User: The target is a Bacillus group-specific protein, possibly just one domain of it, and the binder is a 66-residue minibinder.

Target sequence: MDAMLEKVKLKKKLEYLSTIAKENHELKESVKALSQTVKDLTVKVDLLSKQVSSSYSADNILGTLEDALTRIREYELMEDE

Starting binder: MKEEARRVADDKSLSYYRRLARLGRMARWAVENRESQSTIVTILYAAIRVYKDAIRAMERGEPGNN

The two are predicted to dock like this:
């Protein structure tokens, strides 16, 4: 009976599961942050659509949308299932 | 520009990132070239819709979600 080999296999499995748990937590936090950003932007775009406002207000909205692209890029690079 | 924004947002041959990057460039160009508010808002709403779709995809992709 090779109990040491089975302990090594179990330890590797536990390390793998810990890595997956950390990545799942990071993904959940990213989803929360992105969702809040999209909600805030929706309010701002709704206001923009109802106002005779300058293009500089749209520039702030654009900057925020462009910053959020990083989260989507990272997700799609990780979406190798 | 409005129709193009809608086509890009619905183009399933493009990843969410590719759709959003193109829509962002279109919106920035529209602002810089003083396109109508209606045009800029249309592009922005199209981008927001794609962001929401991407968020839903991220939620479905979470292992052990609940």
């Amino acid at each position: 009976m090779d109990a040491m080999l089975e302990k090594v296999k179990l330890k590797k499995k536990l390390e793998y599961l810990s890595t997956i748990a950390k990545e799942n937590h990071e993904l959940k936090e990213s989803v929360k942050a992105l969702s809040q950003t999209v909600k805030d932007l929706t309010v701002k775009v709704d206001l923009l659509s109802k106002q005779v406002s300058s293009s500089y207000s749209a520039d702030n909205i654009l900057g925020t949308l462009e910053d959020a692209l990083t989260r989507i890029r990272e997700y799609e690079l990780m979406e190798d299932e | 520009m409005k129709e193009e924004a809608r086509r890009v947002a619905d183009d399933k041959s493009l990843s969410y990132y590719r759709r959003l990057a193109r829509l962002g460039r279109m919106a920035r160009w529209a602002v810089e070239n003083r396109e109508s508010q209606s045009t800029i808002v249309t592009i922005l709403y199209a981008a927001i819709r794609v962001y929401k779709d991407a968020i839903r995809a991220m939620e479905r992709g979470e292992p052990g979600n609940n």

How does this design sit on the target?

Model: All structures and binding changes here are computed predictions, not measurements. The binder lays its second and third helices against a largely hydrophobic, helical surface. From helix 2, Tyr17 and Leu20 meet target Leu69, Val31 meets target Leu62, and Arg28 forms salt bridges with target Asp59 and Glu66. Binder Ser15 and the backbone of Tyr16 and Tyr17 hydrogen-bond to target Glu76.

Along helix 3, Val41, Leu44, Ile48, Ile55 and Met58 follow a target strip running from Leu48 to Val31. Binder Tyr51 reaches among target Leu34, Val38, Leu65, Ala68 and Ile72.

User: Up, down or flat: how does the binder variant with Tyr16Arg, Leu20Met and Glu62Val affect binding?

Model: Down, in the prediction. Arg16 loses the backbone hydrogen bond that tyrosine makes to target Glu76. Met20 keeps leucine's contacts with target Leu69 and Ile72, while Val62 gains contact with target Leu27 and Lys28. The lost bond may outweigh that gain, but the mutations are not separated. The starting design remains the baseline.

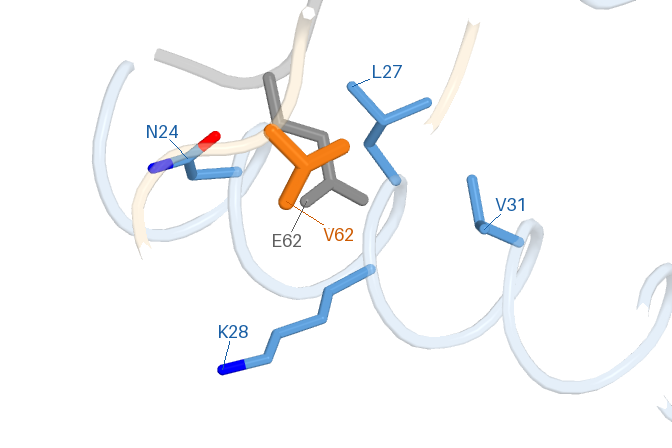
Binder Glu62Val, with the old side chain in gray, the new one in orange, and target Asn24, Leu27, Lys28 and Val31 in blue. The close-ups each come from a single predicted structure, whose polar contacts are dashed; the description keeps to bonds found in a majority of the models.

User: What is the expected outcome of Leu20Gly, Val31Trp and Glu35Lys relative to the baseline?

Model: Likely improved. Trp31 keeps valine's contact with target Leu62 and extends to Ala58, plausibly burying more hydrophobic surface. Gly20 gives up most of leucine's packing, and position 35 has no stable contact either way. Elsewhere, binder Tyr51 settles against target Leu69, and binder Ala54 against target Ile72. No single mutation can take the credit, and all three enter the baseline.

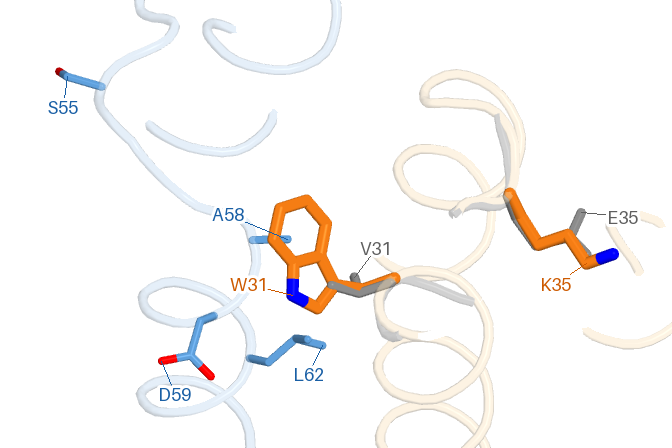
Binder Val31Trp and Glu35Lys, shown with target Ser55, Ala58, Asp59 and Leu62.

User: What does Ile55Tyr do to binding?

Model: It is predicted to weaken binding. Tyrosine meets target Leu34, Ser35 and Val38 just as isoleucine does, but binder Tyr51 loses target Val38, while binder Glu62 picks up target Lys28. The larger ring may disturb the neighboring packing. Ile55 stays.

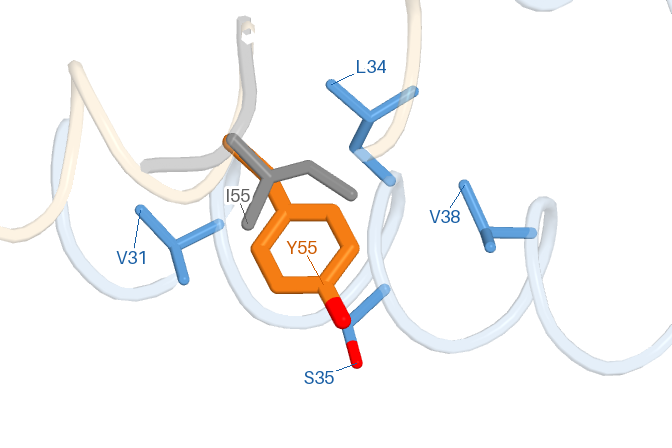
Binder Ile55Tyr beside target Val31, Leu34, Ser35 and Val38.

User: Is binding up, down or flat with Glu62Asp?

Model: Flat, as modelled. Neither acidic side chain holds a lasting contact with the target from this loop, so shortening it seems to matter little. The baseline keeps Glu62.

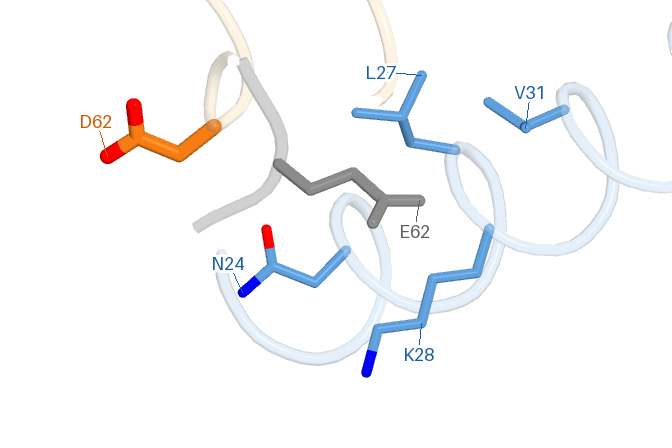
Binder Glu62Asp, shown with target Asn24, Leu27, Lys28 and Val31.

User: How is Ala54Gly expected to compare with the baseline?

Model: Likely impaired, by a large margin. The alanine methyl group rests against target Ile72, and without it the binder cannot be placed reliably. Glycine both removes that group and favors helices less, and either effect could be responsible. Ala54 is retained.

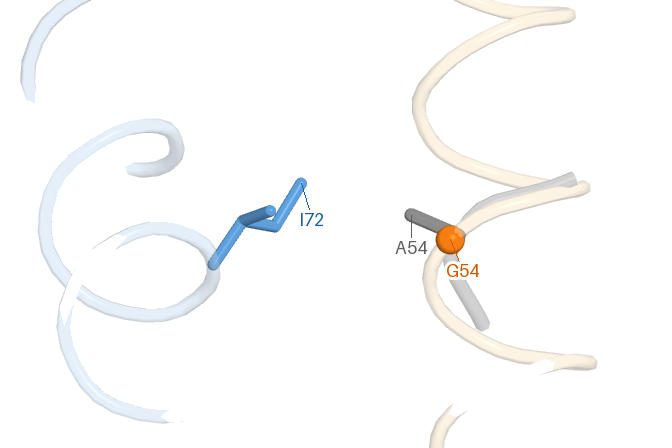
Binder Ala54Gly next to target Ile72.

User: What happens to binding with Arg22Ala?

Model: Predicted binding strengthens. Neither residue has a stable target contact, and binder Arg28 loses its salt bridge to target Glu66, so the contacts do not explain the gain. Alanine might suit helix 2 better, though that is conjecture. Arg22Ala joins the baseline.

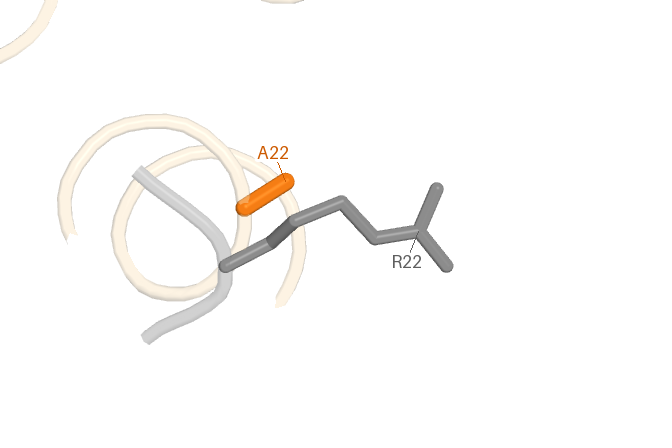
Binder Arg22Ala, with no target residue close enough to draw.

User: Do Gln37Tyr, Ile48Phe and Tyr51Leu together send binding up, down or leave it flat?

Model: Sharply down, in the prediction. In the baseline, Gln37 hydrogen-bonds to the backbone of target Leu48, Ile48 fits against target Leu41, Thr42 and Val45, and Tyr51 lies among target residues including Leu65 and Ile72. The variant has no dependable bound arrangement. The new rings may crowd the interface, but the cause is not isolated. None is kept.

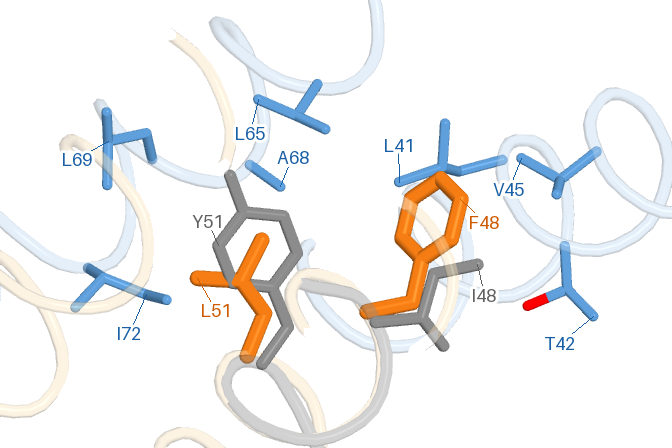
Binder Tyr51Leu and Ile48Phe, laid onto the earlier design's pose, with target Leu41, Thr42, Val45, Leu65, Ala68, Leu69 and Ile72.

User: Give the expected outcome of Glu32Ala against the baseline.

Model: Likely comparable. Position 32 does not engage the target with either side chain. Binder Arg28 regains its salt bridge to target Glu66 without evident benefit, which suggests that this pairing counts for little. The baseline is unchanged.

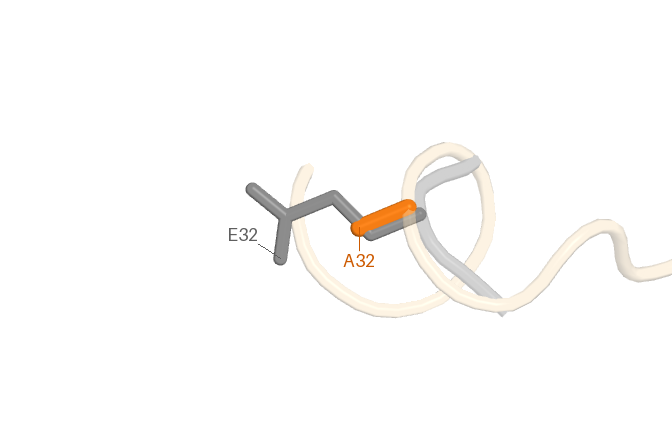
Binder Glu32Ala, with no target residue near enough to show.

User: What does Trp31Phe do to binding?

Model: Nothing notable; predicted binding holds steady. In the current baseline, tryptophan covers target Leu48, Ala58, Ile61 and Leu62, and phenylalanine reaches the same residues. Either aromatic ring seems adequate for this hydrophobic patch. Trp31 stays.

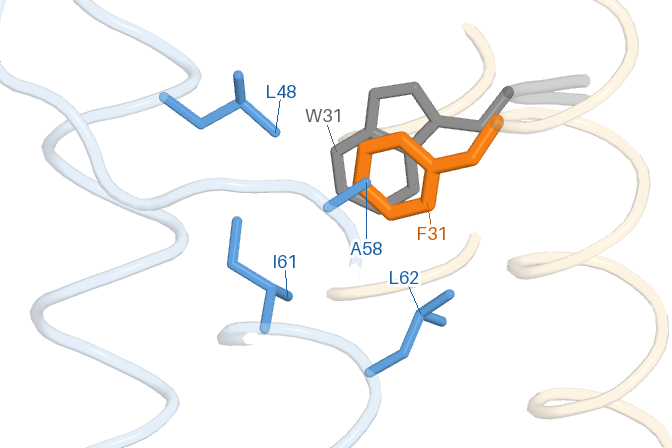
Binder Trp31Phe against target Leu48, Ala58, Ile61 and Leu62.

User: Up, down or flat for Gly20Arg, Glu59Thr and Asn66Gln?

Model: Far down, as computed, with no trustworthy placement on the target. Beforehand, Gly20 only grazes target Leu65 and Leu69, Glu59 brushes target Val31, and Asn66 has no regular partner. A long, charged arginine beside those leucines is a plausible problem, although the other mutations may contribute. The baseline stands.

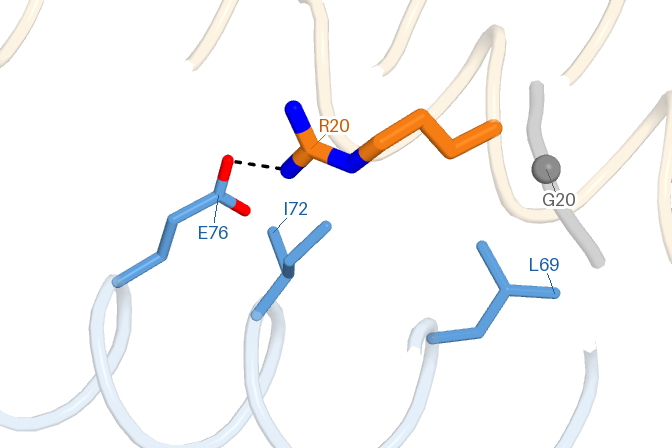
Binder Gly20Arg, shown with target Leu69, Ile72 and Glu76.

User: How should Arg28Val, Gln37Leu and Lys52Asp fare relative to the baseline?

Model: Likely much impaired. In the baseline, Arg28 leans on target Leu62, Lys52 leans on target Val38, and Gln37 bonds to the backbone of target Leu48. The variant's binding mode is too uncertain to describe. Leucine has no side-chain hydrogen-bonding group, and valine and aspartate lack the reach of the residues they replace, so any of these could hurt. All are dropped.

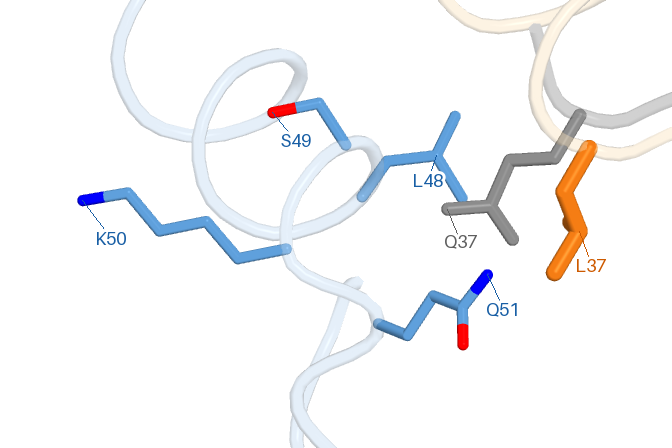
Binder Gln37Leu, laid onto the earlier design's pose, with target Leu48, Ser49, Lys50 and Gln51.

User: What do Trp31Gln, Gln37Thr and Met58Ile do to binding?

Model: They greatly weaken predicted binding, and no reliable complex emerges. Glutamine puts a polar group where Trp31 covers a hydrophobic patch. Threonine may be too short for Gln37's hydrogen bond, and branched isoleucine may not match Met58's spread over target Ser30, Val31, Leu34 and Tyr75. These explanations cannot be told apart, and the baseline is retained.

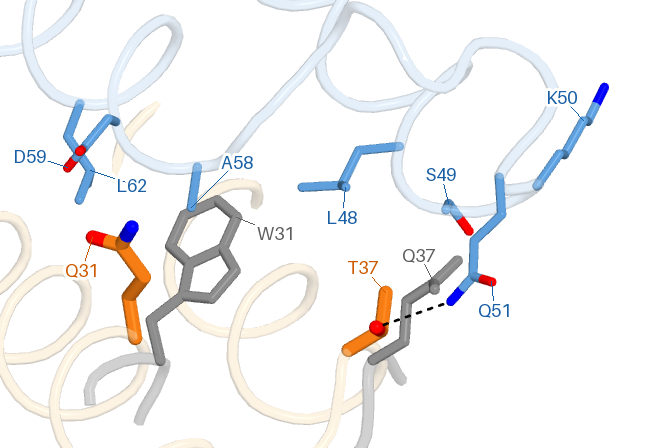
Binder Trp31Gln and Gln37Thr, with target residues including Leu48, Gln51, Ala58 and Leu62.

User: Is binding up, down or flat with Tyr51Ala?

Model: Up, in the prediction. Tyrosine contacts target Val38, Leu41, Leu65, Ala68, Leu69 and Ile72 and hydrogen-bonds to the Leu65 backbone, whereas alanine only skims Val38 and Ile72. However, binder Ala47 now meets target Leu65, binder Met58 reaches target Leu27, and binder Arg28 pairs with target Asp59, although binder Pro63 loses target Asn24. Removing the ring may let the helices seat better overall, so a residue rich in contacts need not be the best fit. Tyr51Ala is carried forward.

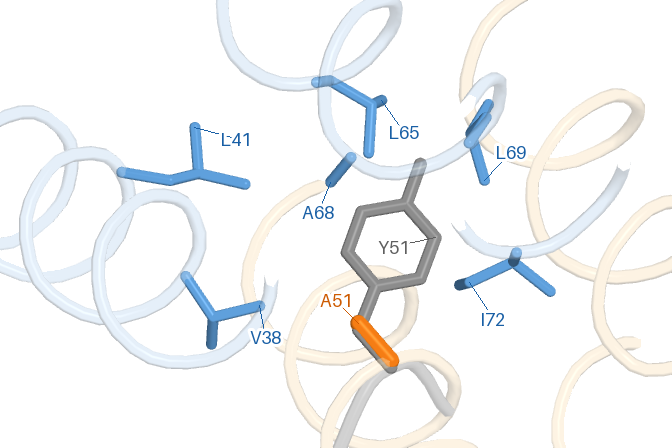
Binder Tyr51Ala among target Val38, Leu41, Leu65, Ala68, Leu69 and Ile72.

User: What is expected of Arg34Gly against this baseline?

Model: Likely comparable. This loop position has no persistent target contact before or after, and it seems to tolerate glycine's flexibility. Arg34 remains.

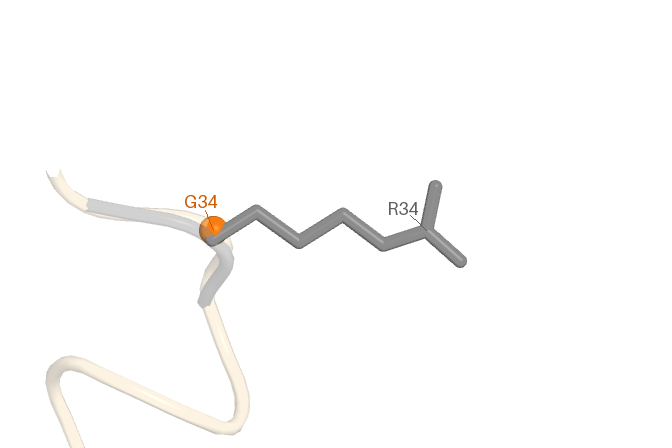
Binder Arg34Gly, with no target residue within drawing range.

User: What does Glu32Ala do now that the baseline carries Ala51?

Model: Nothing notable; modelled binding again holds steady. Neither glutamate nor alanine engages the target consistently in this background either. The mutation is not adopted.

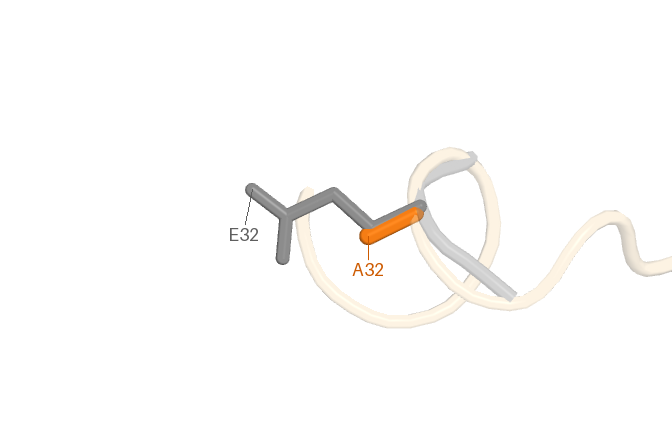
Binder Glu32Ala, with no target residue close enough to appear.

User: Up, down or flat for Lys52Arg?

Model: Flat, by prediction. Lysine lies against target Val38, while arginine makes only glancing contact with Val38 and Thr42. Both are long and positively charged, which may be why the exchange makes little difference. Lys52 stays.

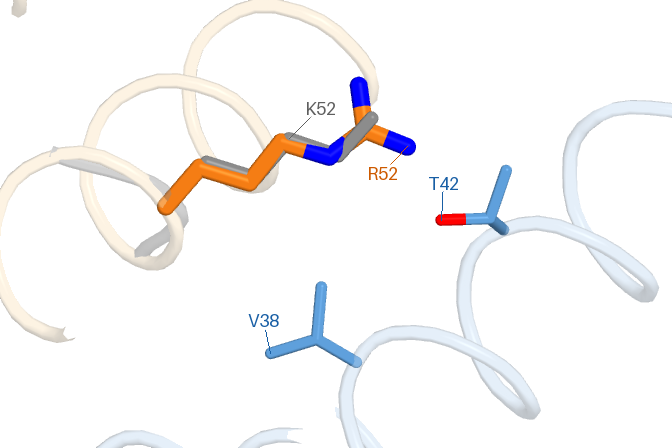
Binder Lys52Arg near target Val38 and Thr42.

User: Report the expected outcome of Leu44Ile, Ile55Val and Met58Leu relative to the baseline.

Model: Likely impaired, and severely. Ile44 keeps target Val45 and Ile61 and adds Leu62, but Val55 loses target Val38, and Leu58 loses target Leu27, Ser30 and Leu34. Binder Trp31 also parts from target Leu48 and Ile61, and binder Ile48 from target Thr42. New contacts, including a hydrogen bond from binder Lys52 to target Thr42, do not appear to compensate. Together, these conservative swaps seem to spoil the shape match, and none is kept.

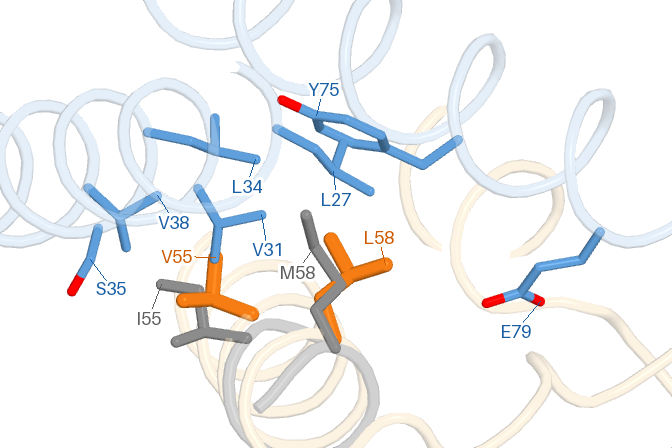
Binder Met58Leu and Ile55Val, with target residues including Leu27, Val31, Leu34, Val38 and Tyr75.

User: What does Ile48Trp do to binding?

Model: It is predicted to weaken binding greatly. Tryptophan touches and hydrogen-bonds to target Thr42 but gives up isoleucine's contacts with Leu41 and Val45. Binder Tyr45 also loses its hydrogen bond to target Asp46, and binder Met58 loses target Leu27. The ring is probably too bulky for this site, unsettling the helix on both sides. Ile48 stays.

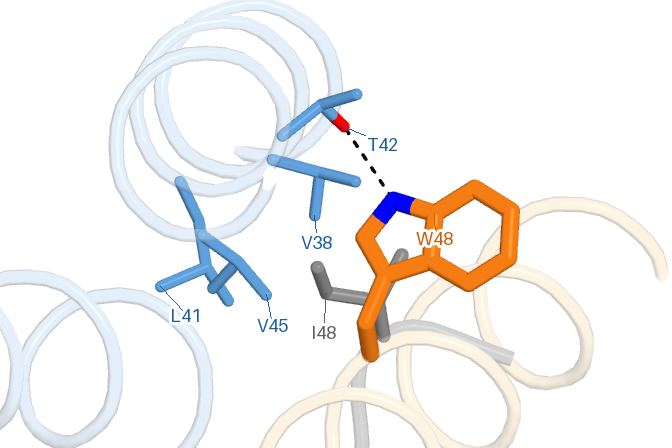
Binder Ile48Trp beside target Val38, Leu41, Thr42 and Val45.

User: Which design comes out best overall?

Model: The one carrying Leu20Gly, Arg22Ala, Val31Trp, Glu35Lys and Tyr51Ala. Its predicted binding is far better than the starting design's, and its interface is modelled with confidence.

Final binder: MKEEARRVADDKSLSYYRRGAALGRMARWAWENRKSQSTIVTILYAAIRVAKDAIRAMERGEPGNN

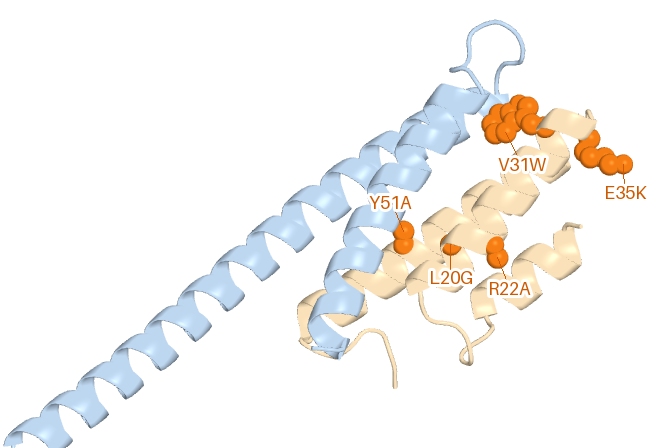
The whole final complex, with the target in pale blue, the binder in pale orange, and side chains that differ from the start as orange spheres.

User: What does this target want from a binder?

Model: The predictions favor a closely fitted hydrophobic face on helix 3. That means isoleucine at 48 against target Leu41 and Val45, alanine at 54 against target Ile72, and isoleucine at 55 against target Leu34 and Val38, with small alanine preferred to tyrosine at 51. Binder Leu44 and the flexible Met58 extend this face, though they are varied only alongside other mutations.

On helix 2, the predictions favor tryptophan or phenylalanine at 31, over the target patch around Leu62. Glycine at 20 may help, but that evidence comes from combined mutations, and alanine at 22 helps without a stable target contact.

Polar contacts border the core: binder residues 15 to 17 with target Glu76, binder Arg28 with target Asp59, binder Tyr45 with target Asp46, and binder Gln37 with the backbone of target Leu48. Every variant replacing Gln37 fares far worse, although none isolates it. The single swaps at binder positions 32, 34, 52 and 62 change little.

The predictions argue against large rings at 48 or 55, glycine at 54, and reshaping 44, 55 and 58 together, even when the replacements stay hydrophobic.